# An antibody Fv against a GIY-YIG nuclease family protein

The binder covers a helix and neighbouring loops, a surface where charged side chains surround an exposed methionine and phenylalanine. The target is a GIY-YIG nuclease family protein from Bacteroidota, possibly a single domain of it. All structures and changes in binding described here are computed, not measured.

Target sequence: MKTKKELKDQYKQMEFPMGVFQVKCTVNEKVLVDNSVDIESKWNRHRMELKFGNHKNKDLQSDWNNYGEDKFVVETLSVLKKSEEENVNYNKELKALQNLIIEERKIENTY

Starting Fv: VH: QVQLQESGPGLVKPSETLSLTCTVSGGSISSDDYAWTWIRQSPGKGLEWIGHIFSDGRTNYNPSLKSRLTISIDTSKTQFSLKLSSVTAADTAIYYCVRIDASGGSMIWGQGTMVTVSS VL: DIQMTQSPSSLSASVGDRVTITCQASQDVQKFLNWYQQKPGKAPKLLIYDANKLQTGVPSRFSGSGSGTDFTFTISSLQPEDIATYFCQHQYGKTSAFGGGTKVEIK

Backbone model:
Amino acid sequence: MKTKKELKDQYKQMEFPMGVFQVKCTVNEKVLVDNSVDIESKWNRHRMELKFGNHKNKDLQSDWNNYGEDKFVVETLSVLKKSEEENVNYNKELKALQNLIIEERKIENTY
Amino acid sequence: QVQLQESGPGLVKPSETLSLTCTVSGGSISSDDYAWTWIRQSPGKGLEWIGHIFSDGRTNYNPSLKSRLTISIDTSKTQFSLKLSSVTAADTAIYYCVRIDASGGSMIWGQGTMVTVSS
Amino acid sequence: DIQMTQSPSSLSASVGDRVTITCQASQDVQKFLNWYQQKPGKAPKLLIYDANKLQTGVPSRFSGSGSGTDFTFTISSLQPEDIATYFCQHQYGKTSAFGGGTKVEIK
């Protein structure tokens, strides 16, 4: 059983992963590849938009409506660790990483 | 301790425009993680979802109100607003503003404001 | 538009009774259905979201089930503080709608 201080210390060391992820339809294997400094938060945003019918990707929205949430999975493709350096532009690094992953894995069946 | 507070006239004349503002304190309104929502409640219709807006300006409106309804957001003032034109007695209700998080499991409600439509 | 039909409109039960309330959506809303409790003079309070997920701090005697068009809300053992009106709401697609409510009273 961890002490209160140990639990506080563990929580402070937690980091939400940033990196490249995809939302995959298990029916047709189509994916939406995206990146974020906080993958869990960005997935929640996609889910909210799909739930409310407002997602910008109309093909993804259509498949979501037709197949239901249970046919979609979220997969982390690559994690980018936070740098201790100041002034790192994570957005540029994340986009570059996303482009690299798409090329390396030959991701073509996309939304 | 994010708090939402509705403000606006409590009495609106028929055919005029009902205009309400929700002021958000203790937090930001510019996050993409929330749906900024209006809900009203009347004795005749119970609870009625009016619509919502995201921080980037996208909206969804109740179809029964859509032709008369505008929801707006002003991130610099930490406010979002409701305008409902051509009001009638059927629009008399308590109006709530509500922040709904992306998961759907966290909601912050304003106190509600009574709006009466009467001559 | 997706209509919500909630039943019953009112009920009376004894402390300790199991209470069941139902909602039917006119179209498939997947699992995107919420349940609320409202006491007089207060804003509604979210109890259950996504059909069966209990909101933080809500007692475990409250539960929800269902998907698609048919949904059930249950209070496993009614307590005096559960006197309230209960509402369902779908939050699916570009619209949302509430059920008509169920007033729960103690005999």

Binder residues are marked heavy or light and numbered sequentially along each chain. Unmarked residues belong to the target.

## Round 1

Q: Light F32, in CDR-L1, rests against K51 and E69. I'm tempted to drop light F32H. Would that mean missing a better predicted binder?

A: No, drop it; predicted binding declines steeply. No reliable pose emerges. Histidine is smaller and more polar, and probably covers the carbon stems of those side chains less well.

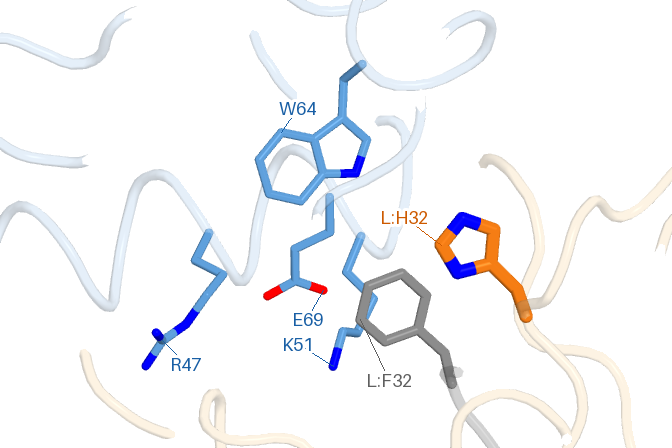
Light F32H beside R47, K51, W64 and E69, with the old side chain gray, the new one orange and target residues blue. These views use one predicted model apiece and draw its polar contacts as dashes; the text counts only contacts that most of the models share.

## Round 2

Q: Light Q30, in CDR-L1, hydrogen-bonds to the backbone of W64 and E69 and touches G68. Does light Q30R give better predicted affinity than the best design so far?

A: No, much poorer predicted affinity. The binder's placement becomes uncertain. Arginine may be too long to reproduce the amide's backbone bonds.

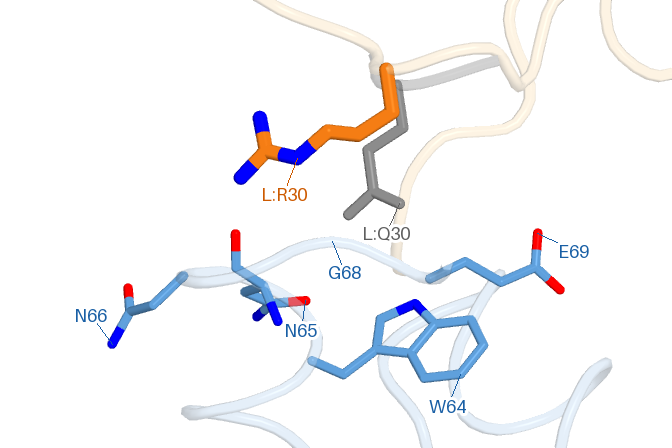
Light Q30R, laid onto the earlier pose, near W64, G68 and E69.

## Round 3

Q: Heavy R58, in CDR-H2, pairs with E49, bonds to the N54 backbone and sits near the like-charged R45. Light K31, in CDR-L1, pairs with E69. How does heavy R58S + light K31N compare in predicted affinity?

A: It is predicted to fall far short of the best design so far. There is no dependable pose. Removing salt bridges to both glutamates is a plausible cause, though the substitutions' shares cannot be separated.

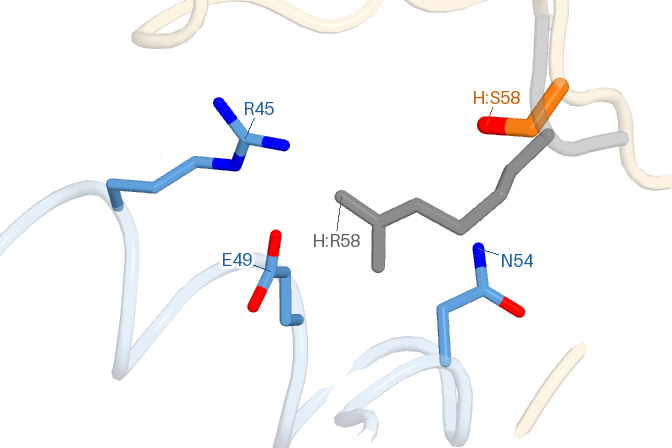
Heavy R58S with R45, E49 and N54.

## Round 4

Q: Heavy D56, in CDR-H2, forms a salt bridge with R45. After heavy D56G, is the binder expected to attach better?

A: No, it is expected to attach less well. Glycine makes no lasting target contact, and heavy R58 stops packing against E49. The aspartate probably helps offset the positive charges gathered here.

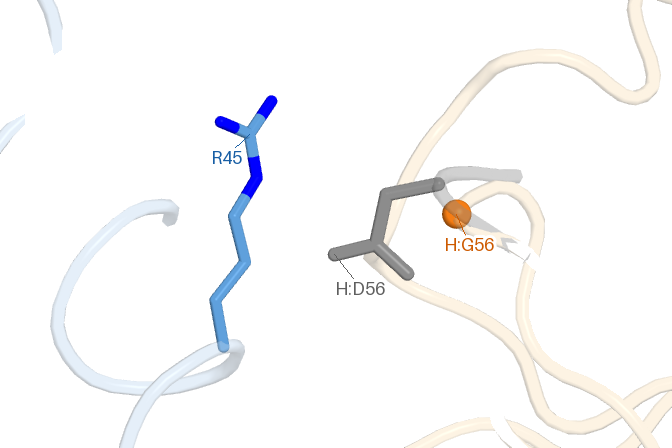
Heavy D56G beside R45.

## Round 5

Q: Heavy R58F replaces the arginine that links E49 and the N54 backbone. Would skipping it mean missing a predicted gain?

A: No, predicted binding declines. The ring lies against N54, while heavy F54 shifts from F52 toward R45. Packing apparently cannot replace the salt bridge and hydrogen bond, even with the repulsion from R45 gone.

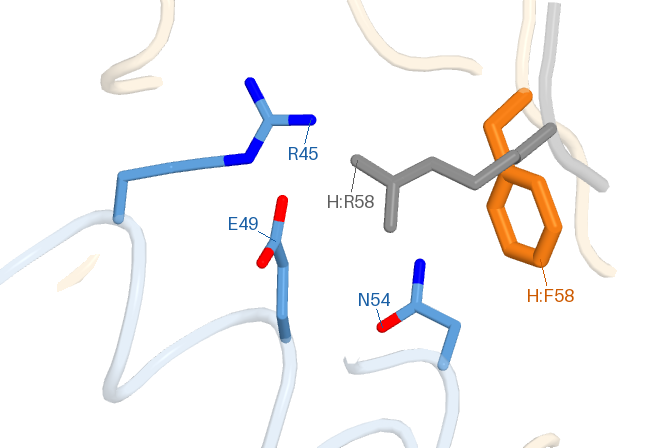
Heavy R58F with R45, E49 and N54.

## Round 6

Q: Does light Q30Y, replacing the glutamine bonded to the W64 and E69 backbone, improve predicted affinity?

A: No, predicted affinity is poorer. Tyrosine settles against N65 and N66 instead. Elsewhere, new packing appears at N44 and N65, but light D50 loses R47 and heavy R58 loses its N54 bond. As with arginine, the larger side chain seems a poor fit for glutamine's site.

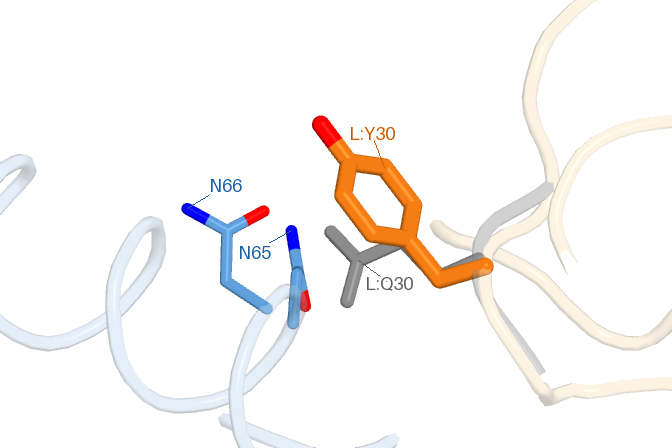
Light Q30Y near N65 and N66, with the old binder laid onto the new pose.

## Round 7

Q: Light D50, in CDR-L2, forms salt bridges with R47 and K51. How does light D50Q compare with the best design so far?

A: Its predicted affinity falls well short. The model finds no convincing arrangement. Neutral glutamine cannot balance these basic residues, which suggests that the charge matters.

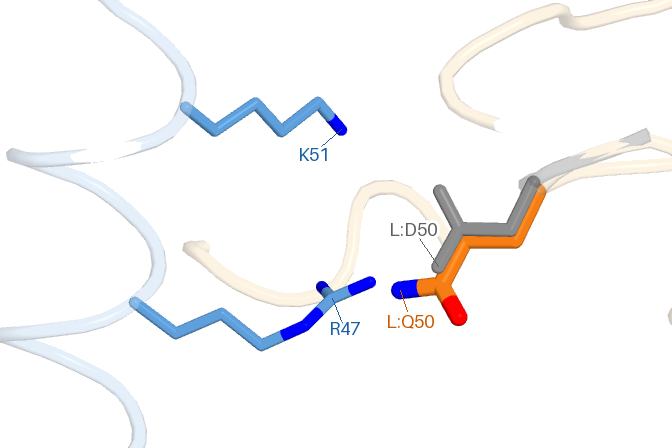
Light D50Q, laid onto the earlier pose, beside R47 and K51.

## Round 8

Q: Heavy F54, in CDR-H2, nestles against M48, F52 and N54. Could you say whether heavy F54I is predicted to attach better?

A: No, it is predicted to attach far less well. The pose is left unresolved. Isoleucine is also hydrophobic, but its branched shape probably cannot span this patch as a flat ring does.

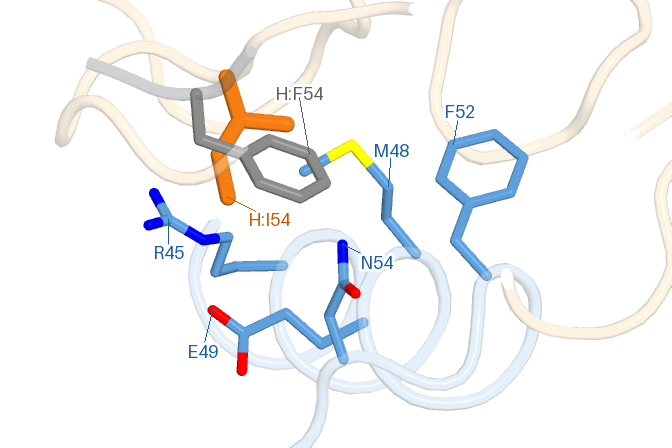
Heavy F54I among R45, M48, E49, F52 and N54.

## Round 9

Q: Heavy R58 holds E49 and N54, while heavy S103, in CDR-H3, only grazes R47. Would dropping heavy R58H + heavy S103I forfeit a better predicted binder?

A: No, drop it; modelled binding weakens. Histidine hydrogen-bonds to N54, isoleucine packs against R47 and M48, and heavy A102 moves from N44 toward K51 and F52. The salt bridges from heavy R58 to E49 and light D50 to R47 disappear, perhaps outweighing the new packing. Either substitution could be responsible.

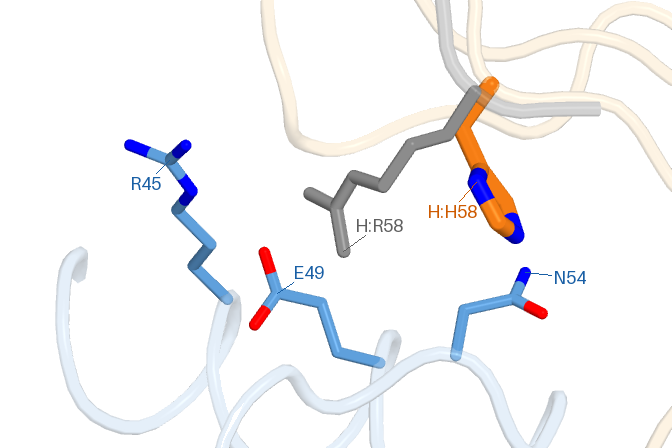
Heavy R58H with R45, E49 and N54.

## Round 10

Q: Heavy A35, in CDR-H1, sits against F52. Does heavy A35R raise the computed affinity?

A: No, computed affinity is much poorer. No trustworthy pose results. A long, charged side chain likely crowds the space that receives F52.

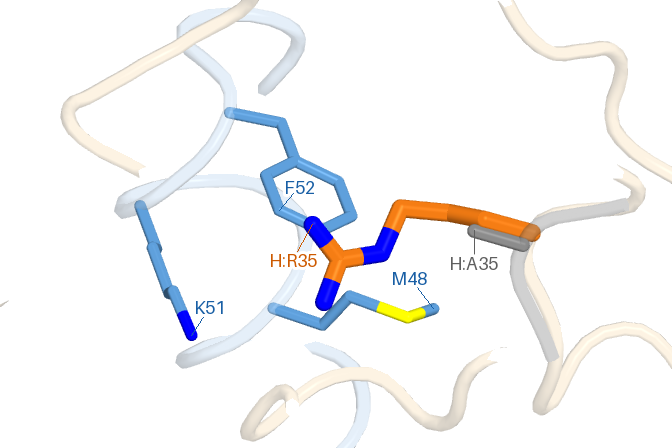
Heavy A35R, laid onto the earlier pose, near M48, K51 and F52.

## Round 11

Q: Heavy S55, in CDR-H2, has no consistent contact with the target. How does heavy S55A compare in predicted affinity?

A: It is predicted to outperform the starting design, and is carried forward as the best design so far. Alanine makes no consistent contact either, and heavy R58 loses its packing against E49 while keeping the salt bridge. The contacts do not explain the gain; an effect on loop shape is possible.

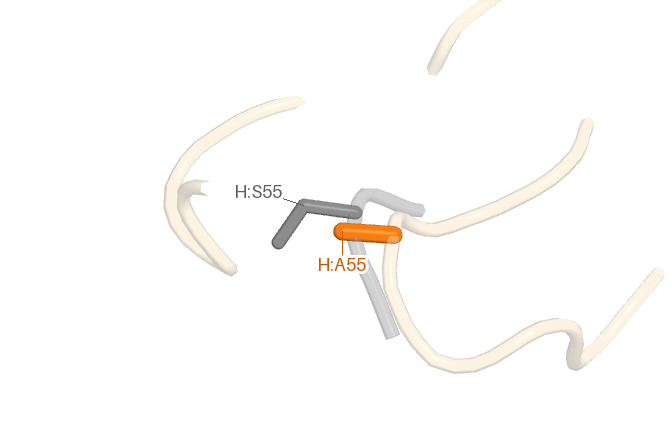
Heavy S55A, with no target residue close enough to draw.

## Round 12

Q: Light F32 now lies against K51, W64 and E69. After light F32R, is the binder expected to attach better?

A: No, much less well, according to the prediction. Arginine finds no stable partner, and light Q30 slips from G68 and E69 to the backbone of N65 and N66. Together with the histidine result, this suggests the site prefers a nonpolar ring.

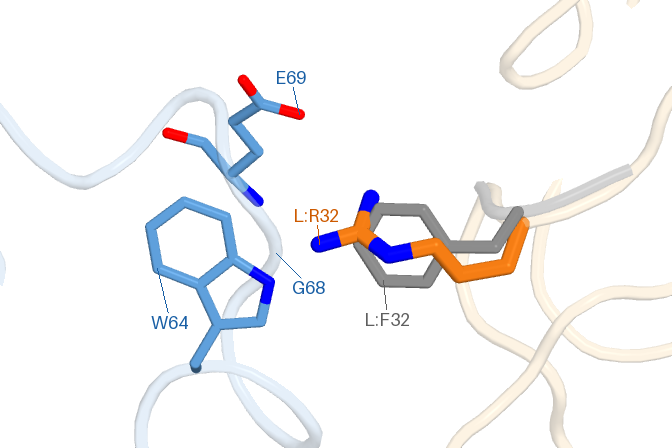
Light F32R near W64, G68 and E69, with the old binder laid onto the new pose.

## Round 13

Q: Heavy R58 engages E49 and N54, now near K56, and heavy A102, in CDR-H3, touches N44 and M48. If I set aside heavy R58Y + heavy A102V, do I miss a predicted improvement?

A: No, predicted binding drops sharply. The complex cannot be placed with confidence. Tyrosine gives up the charge that pairs with E49, and valine may crowd the helix, but this round cannot separate those effects.

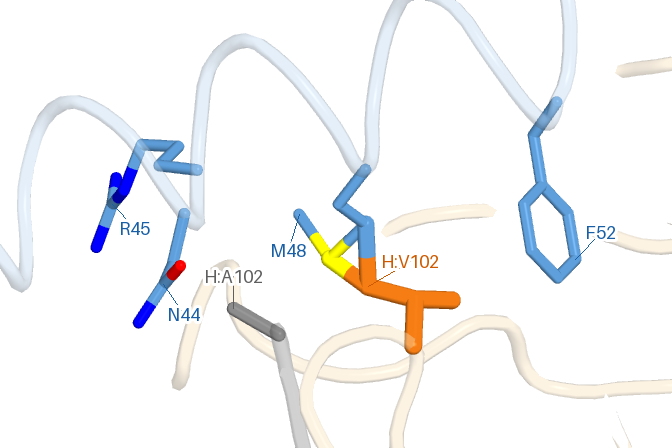
Heavy A102V with N44, R45, M48 and F52.

## Round 14

Q: Heavy D33, in CDR-H1, now pairs with R45, and heavy S103 brushes N44 and R47. Does heavy D33V + heavy S103L give better predicted affinity?

A: No, poorer predicted affinity. Valine only skims M48, while leucine packs against N44, R47 and M48. As in round 9, heavy A102 shifts and light D50 loses R47. Bulk at heavy 103 may disturb that pairing, though losing the R45 salt bridge could also account for the decline.

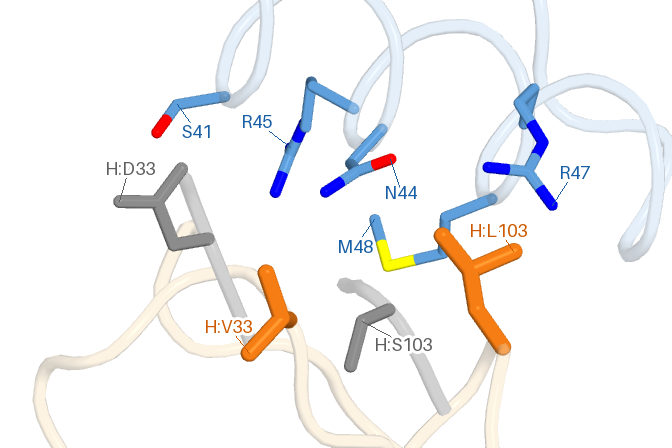
Heavy S103L + heavy D33V with S41, N44, R45, R47 and M48.

## Round 15

Q: Heavy G57, in CDR-H2, makes no lasting target contact, and light Q91, in CDR-L3, rests on F52. How does heavy G57E + light Q91E compare with the best design so far?

A: It comes out ahead in predicted affinity, and both substitutions join heavy S55A. Light E91 keeps the F52 contact and adds a salt bridge to K51. Heavy E57 has no steady partner, while heavy R58 packs against E49 again. The new charge pair is a plausible reason, but neither substitution is tested alone.

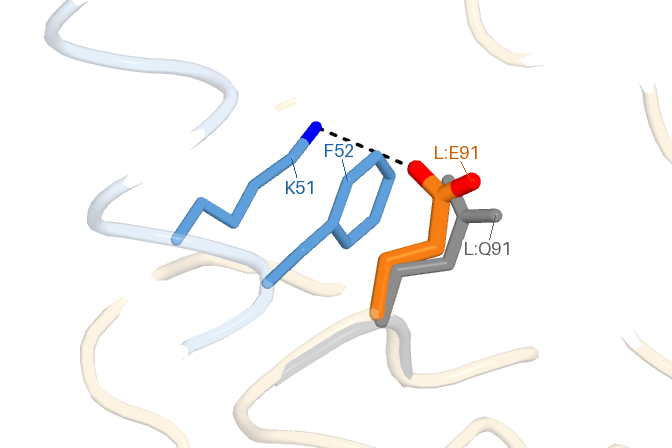
Light Q91E beside K51 and F52.

## Round 16

Q: Light Y92, in CDR-L3, makes only glancing contact with K51, W64 and N65. After light Y92Q, is the binder predicted to attach better?

A: Yes, it is predicted to attach better, and the substitution stays. Glutamine just brushes K51. Light K94 gains packing against G53, light K53 is no longer close to the like-charged R47, and light F32 leaves W64. Removing a little-used ring may let the light chain settle, although the contacts give no firm explanation.

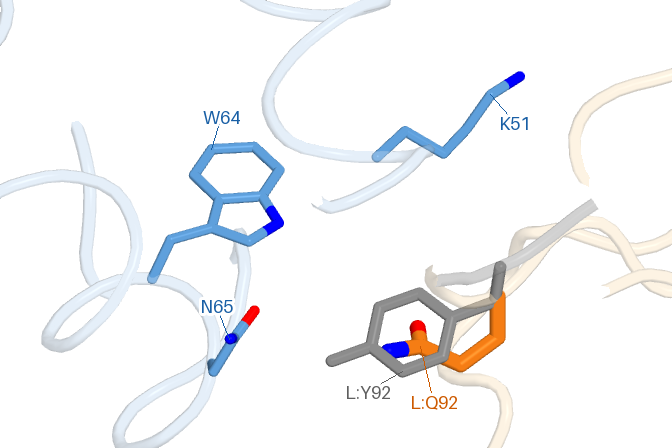
Light Y92Q near K51, W64 and N65.

## The overall best design

The best design carries heavy S55A + heavy G57E + light Q91E + light Y92Q. Its predicted binding is far better than the start's, and its interface is modelled with confidence.

Final Fv: VH: QVQLQESGPGLVKPSETLSLTCTVSGGSISSDDYAWTWIRQSPGKGLEWIGHIFADERTNYNPSLKSRLTISIDTSKTQFSLKLSSVTAADTAIYYCVRIDASGGSMIWGQGTMVTVSS VL: DIQMTQSPSSLSASVGDRVTITCQASQDVQKFLNWYQQKPGKAPKLLIYDANKLQTGVPSRFSGSGSGTDFTFTISSLQPEDIATYFCQHEQGKTSAFGGGTKVEIK

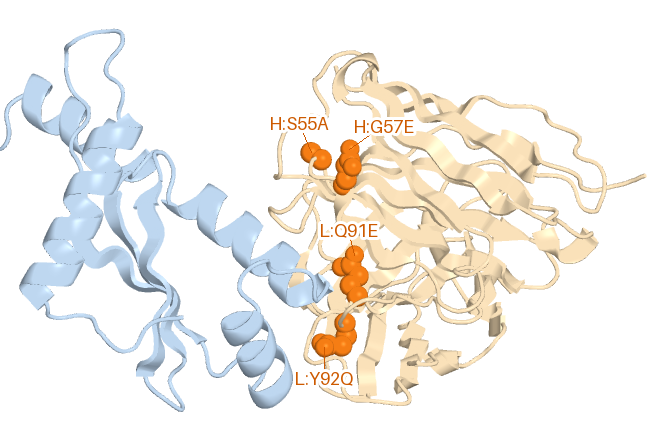
The whole final complex, with the target pale blue, the binder pale orange and the changed side chains as orange spheres.

## What this target wants

The predictions favor aromatic packing surrounded by matched charges. F52 is central, met in the final model by heavy H52, heavy F54 and light E91. Phenylalanine is preferred at heavy 54, and at light 32 against K51 and E69.

Around that core, the models favor acidic side chains facing the basic residues: heavy D33 at R45, light D50 at R47, light E91 at K51, and heavy D56, which ends up paired with K56. Heavy R58 supplies the opposite charge for E49, and every variant replacing it ranks lower. Light Q30 suits the backbone around E69, while heavy N60, light G93 and light K94 bond to the backbone from K51 to G53.

The predictions argue against trading salt bridges for hydrophobic bulk, putting arginine at heavy 35, or enlarging light 30. Small residues also look safer at heavy 102 and 103, though these are changed only in combinations. The predicted gains come from peripheral positions and a conservative change beside K51, with the aromatic core left in place.